# A nanobody at the helical surface of a lanthionine synthetase C-like protein

An arginine near the amino terminus marks this site on a lanthionine synthetase C-like protein from Bacteroidales. It offers a charged tip for ion pairing and a hydrocarbon stem for packing, beside a helical surface rich in nonpolar and aromatic side chains.

Target sequence: MLLDRQTRHLILSYHFAPNAGLLNGKMGGVVFFGQYAKHTGKAYFREYAEELLDEVFDMVHENIPINFVDGLCGIGWGVEYLIQNALMEGDSDDVLEEIDKKIIERDPLYIEDLSLHTGLRGILMYITARLNAVRSESDYAPFPGEYLERIQKRIALIPMADYENEPALKDAVKLFEKSIAGHTGSTPAAPTITDEFFGVSPENFKNLNYSPIGIYQGLTGVAFKLIRS

Starting nanobody: QVQLVESGGGLVQAGGSLRLSCAASGYIDSILLIGWFRQAPGKEREGVAAMDNRTDFTLYADSVKGRFTISRDKGKNTVYLQMDSLKPEDTATYYCAAVDPETGSLVFDQWGQGTQVTVSS

Predicted structure:
């Protein structure tokens, strides 16, 4: 098997990555290699992604934050991305049960940060992906109604000025509200990776050994952009 | 099959040095990555250093950067771990491991038996 230098670098680097998260850690590798397996038709990239995902779940038993960038919401979103885009087999209701239990332990009414990476918008992205999943047990509810009501109360407190400071927040709120209303006549779109996930990546990587490897402003983000085109 | 044999472990005082060797034999042409892992009593196995078998790219755990150096003898399929400035917390069984895509896997699934390193204070 011949692998190019960049692919070998990512494989080696993710074996040693100390963080579990989506945008800065191992879960970004899982998502990339899941997609790369489809892009190349090589099953061993999917098998690598599956082994790396097992490592991520081993890390979930630690004191991991709930956020999107390096925490539980991002990890869970990555699993839904893989399953809903048919990049990995599995039942996300089974796989994500423990993650969902940990997320609901934190009361969303008291979340002050509204950003994608560390705040409410990231949580909404995960919650929405979970609510809109196609599931074998159509009456399965991943979150208590109580928890979803606390999110609605938190949303009601968002001042208009904060929507101007976080424009994508309005779209995330609208999708969440649509999802909890039970739009059975609509086909929800599978989660997608947008350019916002990559940030502003430097175009000049002088030394691969010192470059960040993650999706956000890193080598995995660059690699992801290359296989999308 | 690939066989990995470690040697060079032993007892050393803090601040001292050791050099571990990992000899690979059998069908070795397809090895992609090779490296060193360690396991202290009561702890999980952790990566120490690894390298791409075809290039000079190397990677180190943060805890050993600047103190440990992985290298190879290009003609002998032997990988070395030079361990300098050793600390008591480096005490562990050290394992050589490899990634061989011919097994159908891109994870470290080829393992040696290990060699003991003990660093006394």
């Amino acid at each position: 098997m011949l692998l190019d230098r960049q692919t070998r670098h990512l494989i080696l680097s993710y074996h040693f990555a100390p963080n579990a998260g989506l945008l800065n850690g191992k879960m970004g590798g899982v998502v990339f290699f899941g997609q790369y397996a489809k892009h190349t038709g090589k099953a061993y990239f999917r098998e690598y992604a599956e082994e790396l995902l097992d490592e991520v779940f081993d890390m979930v038993h630690e004191n991991i934050p709930i956020n999107f960038v390096d925490g539980l919401c991002g990890i869970g979103w990555g699993v839904e991305y893989l399953i809903q885009n048919a990049l990995m087999e599995g039942d996300s209701d089974d796989v994500l049960e423990e993650i969902d239990k940990k997320i609901i332990e934190r009361d969303p009414l008291y979340i002050e940060d509204l950003s994608l990476h560390t705040g409410l918008r990231g949580i909404l992205m995960y919650i929405t992906a979970r609510l809109n999943a196609v599931r074998s047990e159509s009456d399965y509810a991943p979150f208590p109604g109580e928890y979803l009501e606390r999110i609605q109360k938190r949303i009601a407190l968002i001042p208009m000025a904060d929507y101007e400071n976080e424009p994508a927040l309005k779209d995330a709120v609208k999708l969440f509200e649509k999802s909890i209303a039970g739009h059975t006549g609509s086909t929800p779109a599978a989660p997608t990776i947008t350019d916002e996930f990559f940030g502003v990546s430097p175009e000049n990587f002088k030394n691969l050994n010192y470059s960040p490897i993650g999706i956000y402003q890193g080598l995995t983000g660059v690699a992801f952009k290359l296989i999308r085109s | 099959q690939v066989q990995l044999v470690e040697s060079g472990g032993g007892l050393v005082q803090a601040g001292g040095s050791l050099r571990l060797s990992c000899a690979a034999s059998g069908y070795i042409d397809s090895i992609l990555l090779i490296g060193w892992f360690r396991q202290a009593p009561g702890k999980e196995r952790e990566g120490v250093a690894a390298m791409d078998n075809r290039t000079d790219f190397t990677l180190y755990a943060d805890s050993v950067k600047g103190r440990f150096t992985i290298s190879r003898d290009k003609g002998k399929n032997t990988v070395y771990l030079q361990m300098d400035s050793l600390k008591p917390e480096d005490t562990a069984t050290y394992y050589c491991a490899a990634v061989d895509p011919e097994t159908g896997s891109l994870v470290f699934d080829q393992w040696g038996q290990g060699t003991q390193v003990t660093v006394s204070s």

All structures and binding changes here are computed from modelled interfaces, not measured. Numbering is sequential along each chain and follows no antibody scheme.

At the start, that arginine, target R8, forms a salt bridge with binder D52. The rest of CDR2 covers target H9, L12, S13, F16 and N209. CDR1 meets target L3, R8 and L12, while CDR3 reaches target M1, H15, Y44, F45, Y48 and E51.

## Step 1. Positions 32 and 108

The binder changes L to P at position 32 and F to Y at position 108, and predicted affinity is lower. Leucine rests against target L3 and R8, whereas proline only grazes R8. Either ring at 108 meets target H15, so the shorter, more constrained proline is the likelier cause. The starting design remains the running best.

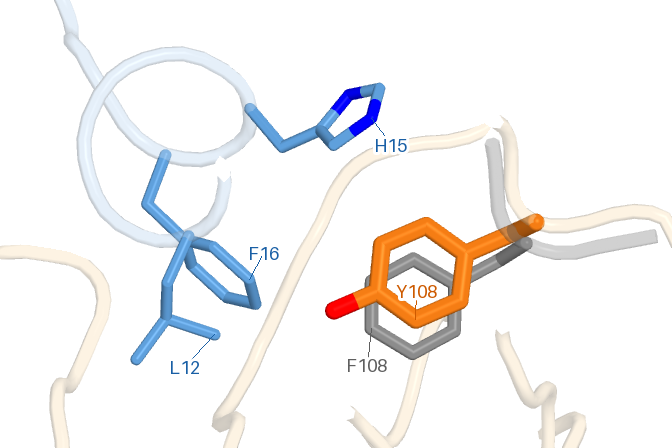
F to Y at position 108, with the old side chain gray, the new one orange, and target L12, H15 and F16 blue. In every panel, a dashed line is a polar contact in that particular model; the description keeps to bonds found in a majority of the models.

## Step 2. Positions 33 and 101

Changing L to H at position 33 and P to L at position 101 is expected to enhance affinity. Histidine keeps leucine's contact with target L12, lies against R8 and hydrogen-bonds to its backbone, which a leucine side chain cannot do. Binder position 101 trades target M1 for the ring of Y44, a suitable partner for leucine. Either change could account for the gain, and both are carried forward.

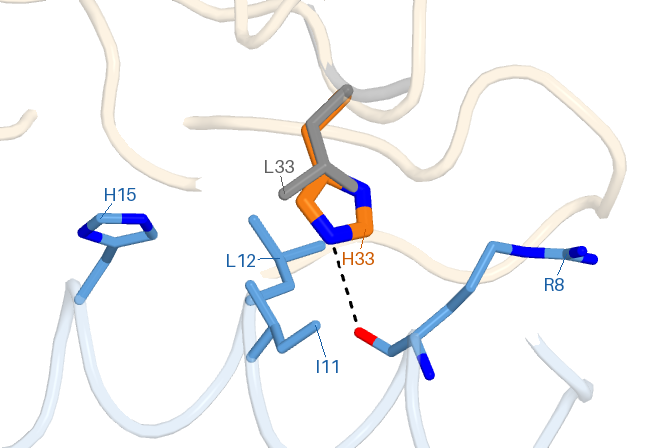
L to H at position 33, beside target R8, I11, L12 and H15.

## Step 3. Positions 99 and 106

With V to Y at position 99 and L to Q at position 106, predicted binding is greatly reduced. In the running best, binder V99 only brushes target H15, while L106 nestles among target I11, Y44, F45 and Y48 and makes a backbone hydrogen bond to H15. The variant cannot be placed reliably, so any explanation is tentative: a polar amide may suit that nonpolar cluster poorly, or tyrosine may crowd the loop. Neither change is kept.

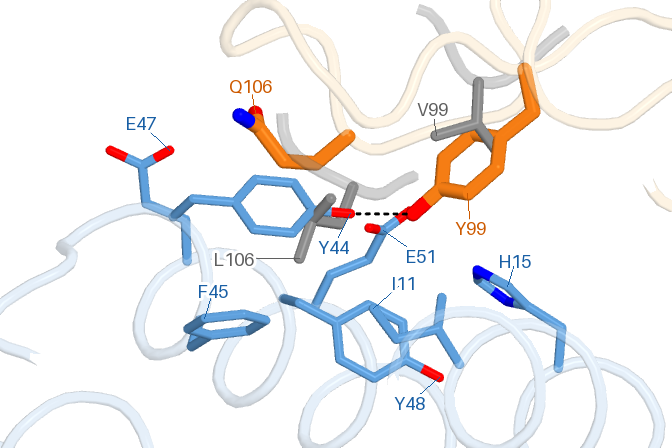
L to Q at position 106 and V to Y at position 99, with target I11, H15, Y44, F45 and Y48.

## Step 4. Positions 101 and 107

The changes L to M at position 101 and V to Y at position 107 lower predicted affinity. Methionine retains the contact with target Y44. Tyrosine keeps valine's partners, target H15 and E51, and adds Y48 and a hydrogen bond to E55. These richer contacts do not explain the loss, and the running best stands.

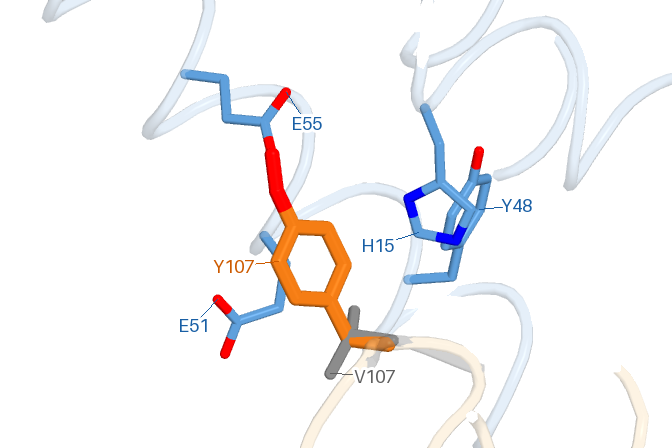
V to Y at position 107, near target H15, Y48, E51 and E55.

## Step 5. Positions 54 and 107

After R to E at position 54 and V to L at position 107, predicted binding is improved. Binder R54 lies against target R8, bringing like charges together. Glutamate keeps that contact, also reaches target M1, and plausibly relieves the repulsion. Leucine at 107 stays on target E51 but exchanges H15 for the aromatic surface of Y48. The two contributions cannot be separated, and both changes join the running best.

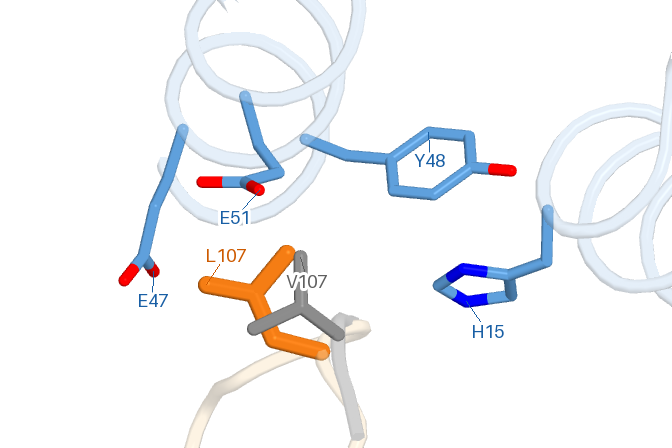
V to L at position 107, with target H15, E47, Y48 and E51.

## Step 6. Positions 59 and 105

Changing L to T at position 59 and S to D at position 105 is expected to reduce affinity. Leucine spans target L12, S13 and F16, while the smaller, more polar threonine loses S13. Binder position 105 stays at the rim by target Y44, now with a negative charge near target E47. Thinner packing or repulsion could be responsible, and the pair is dropped.

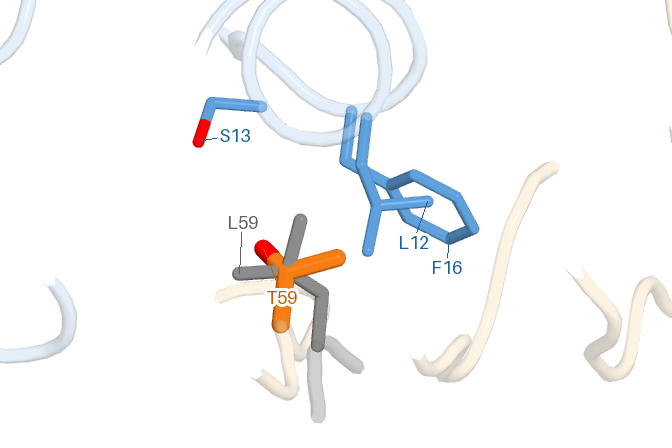
L to T at position 59, beside target L12, S13 and F16.

## Step 7. Positions 52 and 55

With D to W at position 52 and T to Y at position 55, predicted affinity is far lower. Tryptophan touches target R5, R8, H9 and L208 but cannot reproduce aspartate's salt bridge to R8. Binder T55 skims target R5, and tyrosine there finds no lasting partner. Broader contact apparently fails to replace the ion pair, and the running best is retained.

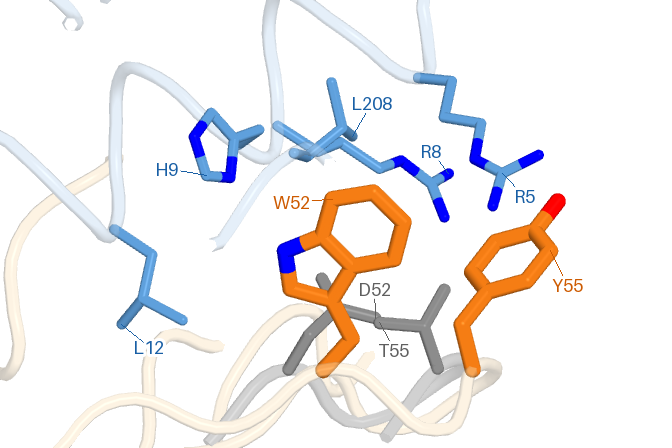
D to W at position 52 and T to Y at position 55, with target R5, R8, H9 and L208.

## Step 8. Positions 52 and 57

The binder changes D to E at position 52 and F to L at position 57, and predicted binding falls sharply. Glutamate, one methylene longer, leaves target R8 and hydrogen-bonds to H9. Binder E54 takes over the salt bridge, which suggests that its placement matters as well as its charge. Leucine at 57 keeps target H9 and N209 but loses L12. As in step 7, binder L106 loses its backbone hydrogen bond to target H15. Both changes are discarded.

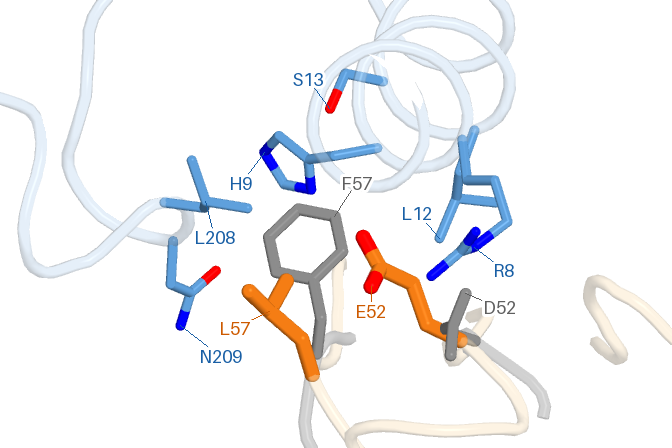
F to L at position 57 and D to E at position 52, with target R8, H9, L12 and N209.

## Step 9. Positions 51 and 57

Pairing M to W at position 51 with F to L at position 57 reduces predicted affinity. Neither residue at 51 does more than graze target L12. Leucine at 57 now meets target R5 and H9, giving up L12 and N209. Both variants with this leucine lose its contact with L12, suggesting that phenylalanine's broad ring spans the patch better. The running best stays.

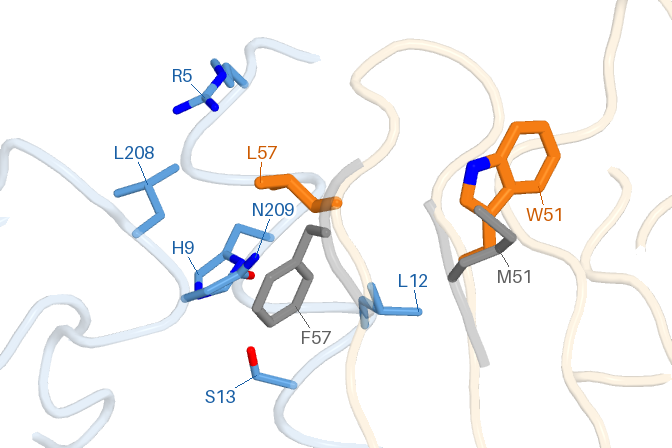
F to L at position 57 and M to W at position 51, near target R5, H9, L12 and N209.

## Step 10. Positions 32 and 104

With L to F at position 32 and G to D at position 104, predicted binding is reduced. Phenylalanine preserves a backbone hydrogen bond to target R8 but shifts from L2 to R8 and I11. Meanwhile binder H33, L59 and L101 lose their packing with target R8, L12 and L3, respectively, so the ring may unsettle the fit. Binder position 104 remains at the fringe of target Y44 and E47, where an acid could be repelled. Neither change is adopted.

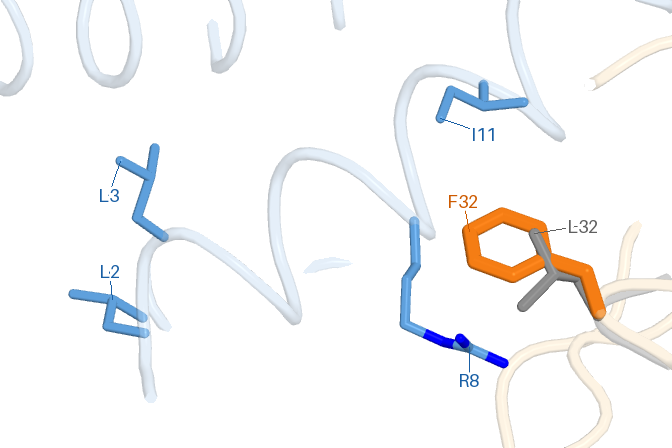
L to F at position 32, among target L2, L3, R8 and I11.

## Step 11. Positions 59 and 106

Changing L to F at position 59 and L to D at position 106 is expected to reduce affinity greatly. The original leucines occupy separate patches, around target F16 and Y48, and the model finds no dependable arrangement for their replacements. Burying a carboxylate is costly, and the parallel with step 3 points to position 106, though added bulk at 59 may contribute. The running best keeps both leucines.

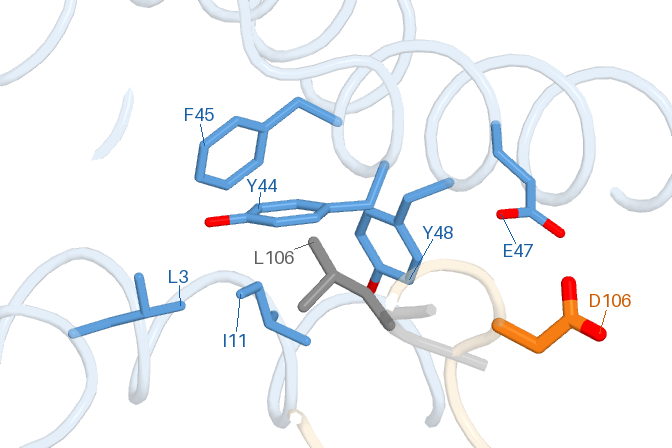
L to D at position 106, laid onto the earlier design's pose, with target I11, Y44, F45 and Y48.

## Step 12. Positions 29 and 32

After D to G at position 29 and L to Y at position 32, predicted affinity is lower. Glycine gives up a marginal contact with target L2. Tyrosine behaves like phenylalanine in step 10, moving from target L2 to R8 and I11 while binder H33, L59 and L101 lose the same contacts. The repetition suggests that aromatic bulk fits poorly here, and the changes are set aside.

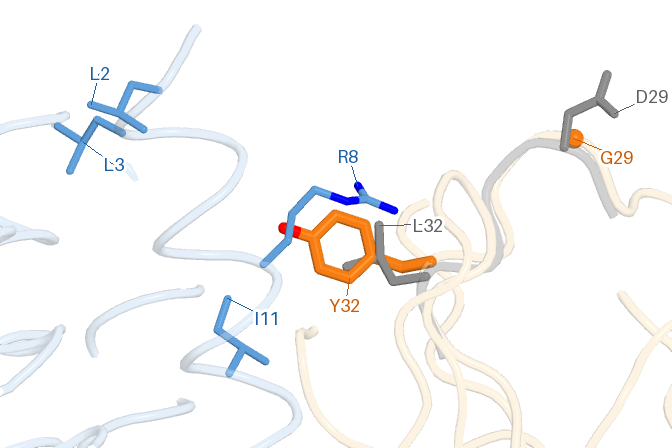
L to Y at position 32 and D to G at position 29, with target L2, L3, R8 and I11.

## Step 13. Positions 30 and 54

The changes S to T at position 30 and E to V at position 54 leave predicted binding essentially unchanged. Threonine, like serine, only skims target L2. Valine loses target M1 but stays against R8, so any benefit at 54 in step 5 may owe more to removing arginine than to adding an acid. The running best is not replaced.

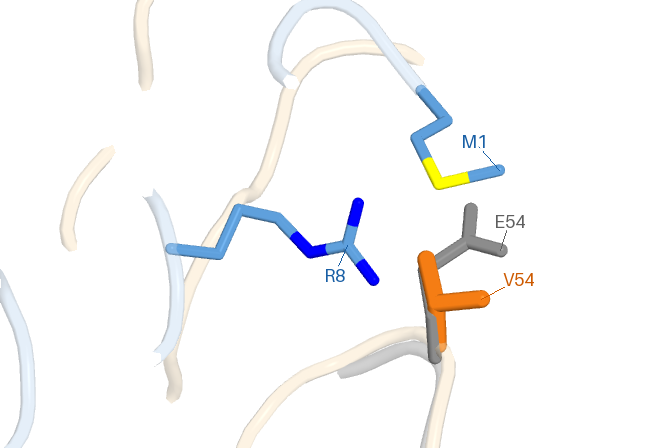
E to V at position 54, beside target M1 and R8.

## Step 14. Positions 33 and 107

With H to F at position 33 and L to R at position 107, predicted affinity is about the same. Phenylalanine forfeits the hydrogen bond to the target backbone but keeps R8 and L12 and adds I11. Arginine exchanges contact with target Y48 for a salt bridge to E51. Each trade may be even, or one may offset the other. The running best holds.

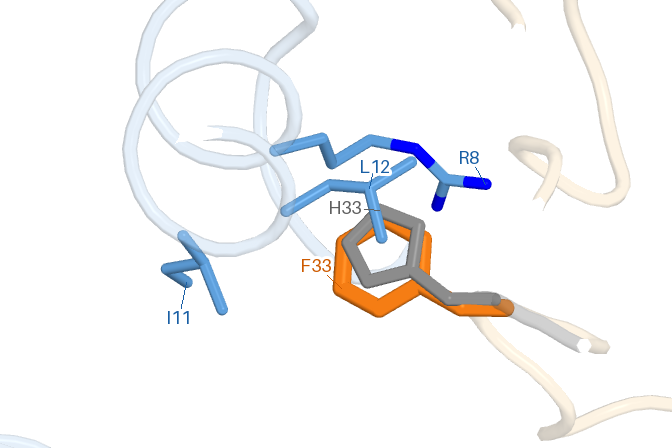
H to F at position 33, with target R8, I11 and L12.

## What the target wants

The best design overall comes from step 5, with predicted affinity far higher than at the start. It carries L to H at position 33, R to E at position 54, P to L at position 101 and V to L at position 107.

Final nanobody: QVQLVESGGGLVQAGGSLRLSCAASGYIDSILHIGWFRQAPGKEREGVAAMDNETDFTLYADSVKGRFTISRDKGKNTVYLQMDSLKPEDTATYYCAAVDLETGSLLFDQWGQGTQVTVSS

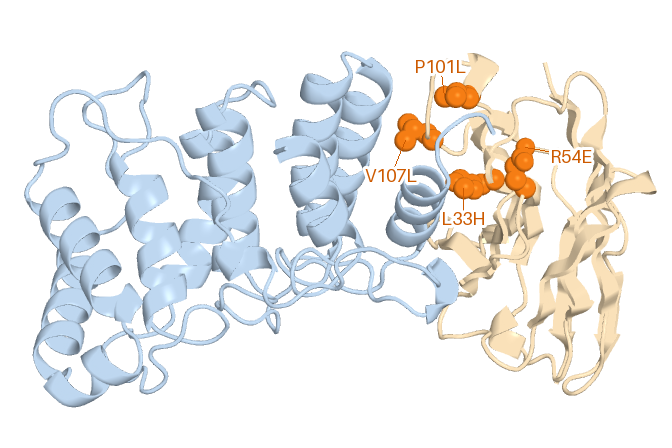
The final complex, with the target pale blue, the binder pale orange and side chains that differ from the start as orange spheres.

Because every change comes paired with another, preferences at single positions are inferences. At the binder's core, the predictions favor leucine at 106 among target I11, Y44, F45 and Y48, and a short acid at 52 paired with target R8. They also favor phenylalanine at 57 and leucine at 59 along the target helix from H9 to F16.

Around that core, they favor leucine at binder positions 32 and 101, a ring at 33, and an acidic or neutral residue at 54. Leucine suits 107, and arginine appears tolerable. They weigh against polar residues at 106, larger side chains at 52, proline or aromatics at 32, and possibly new acids near target E47. Additional contacts do not reliably raise predicted affinity, especially when they displace existing ones.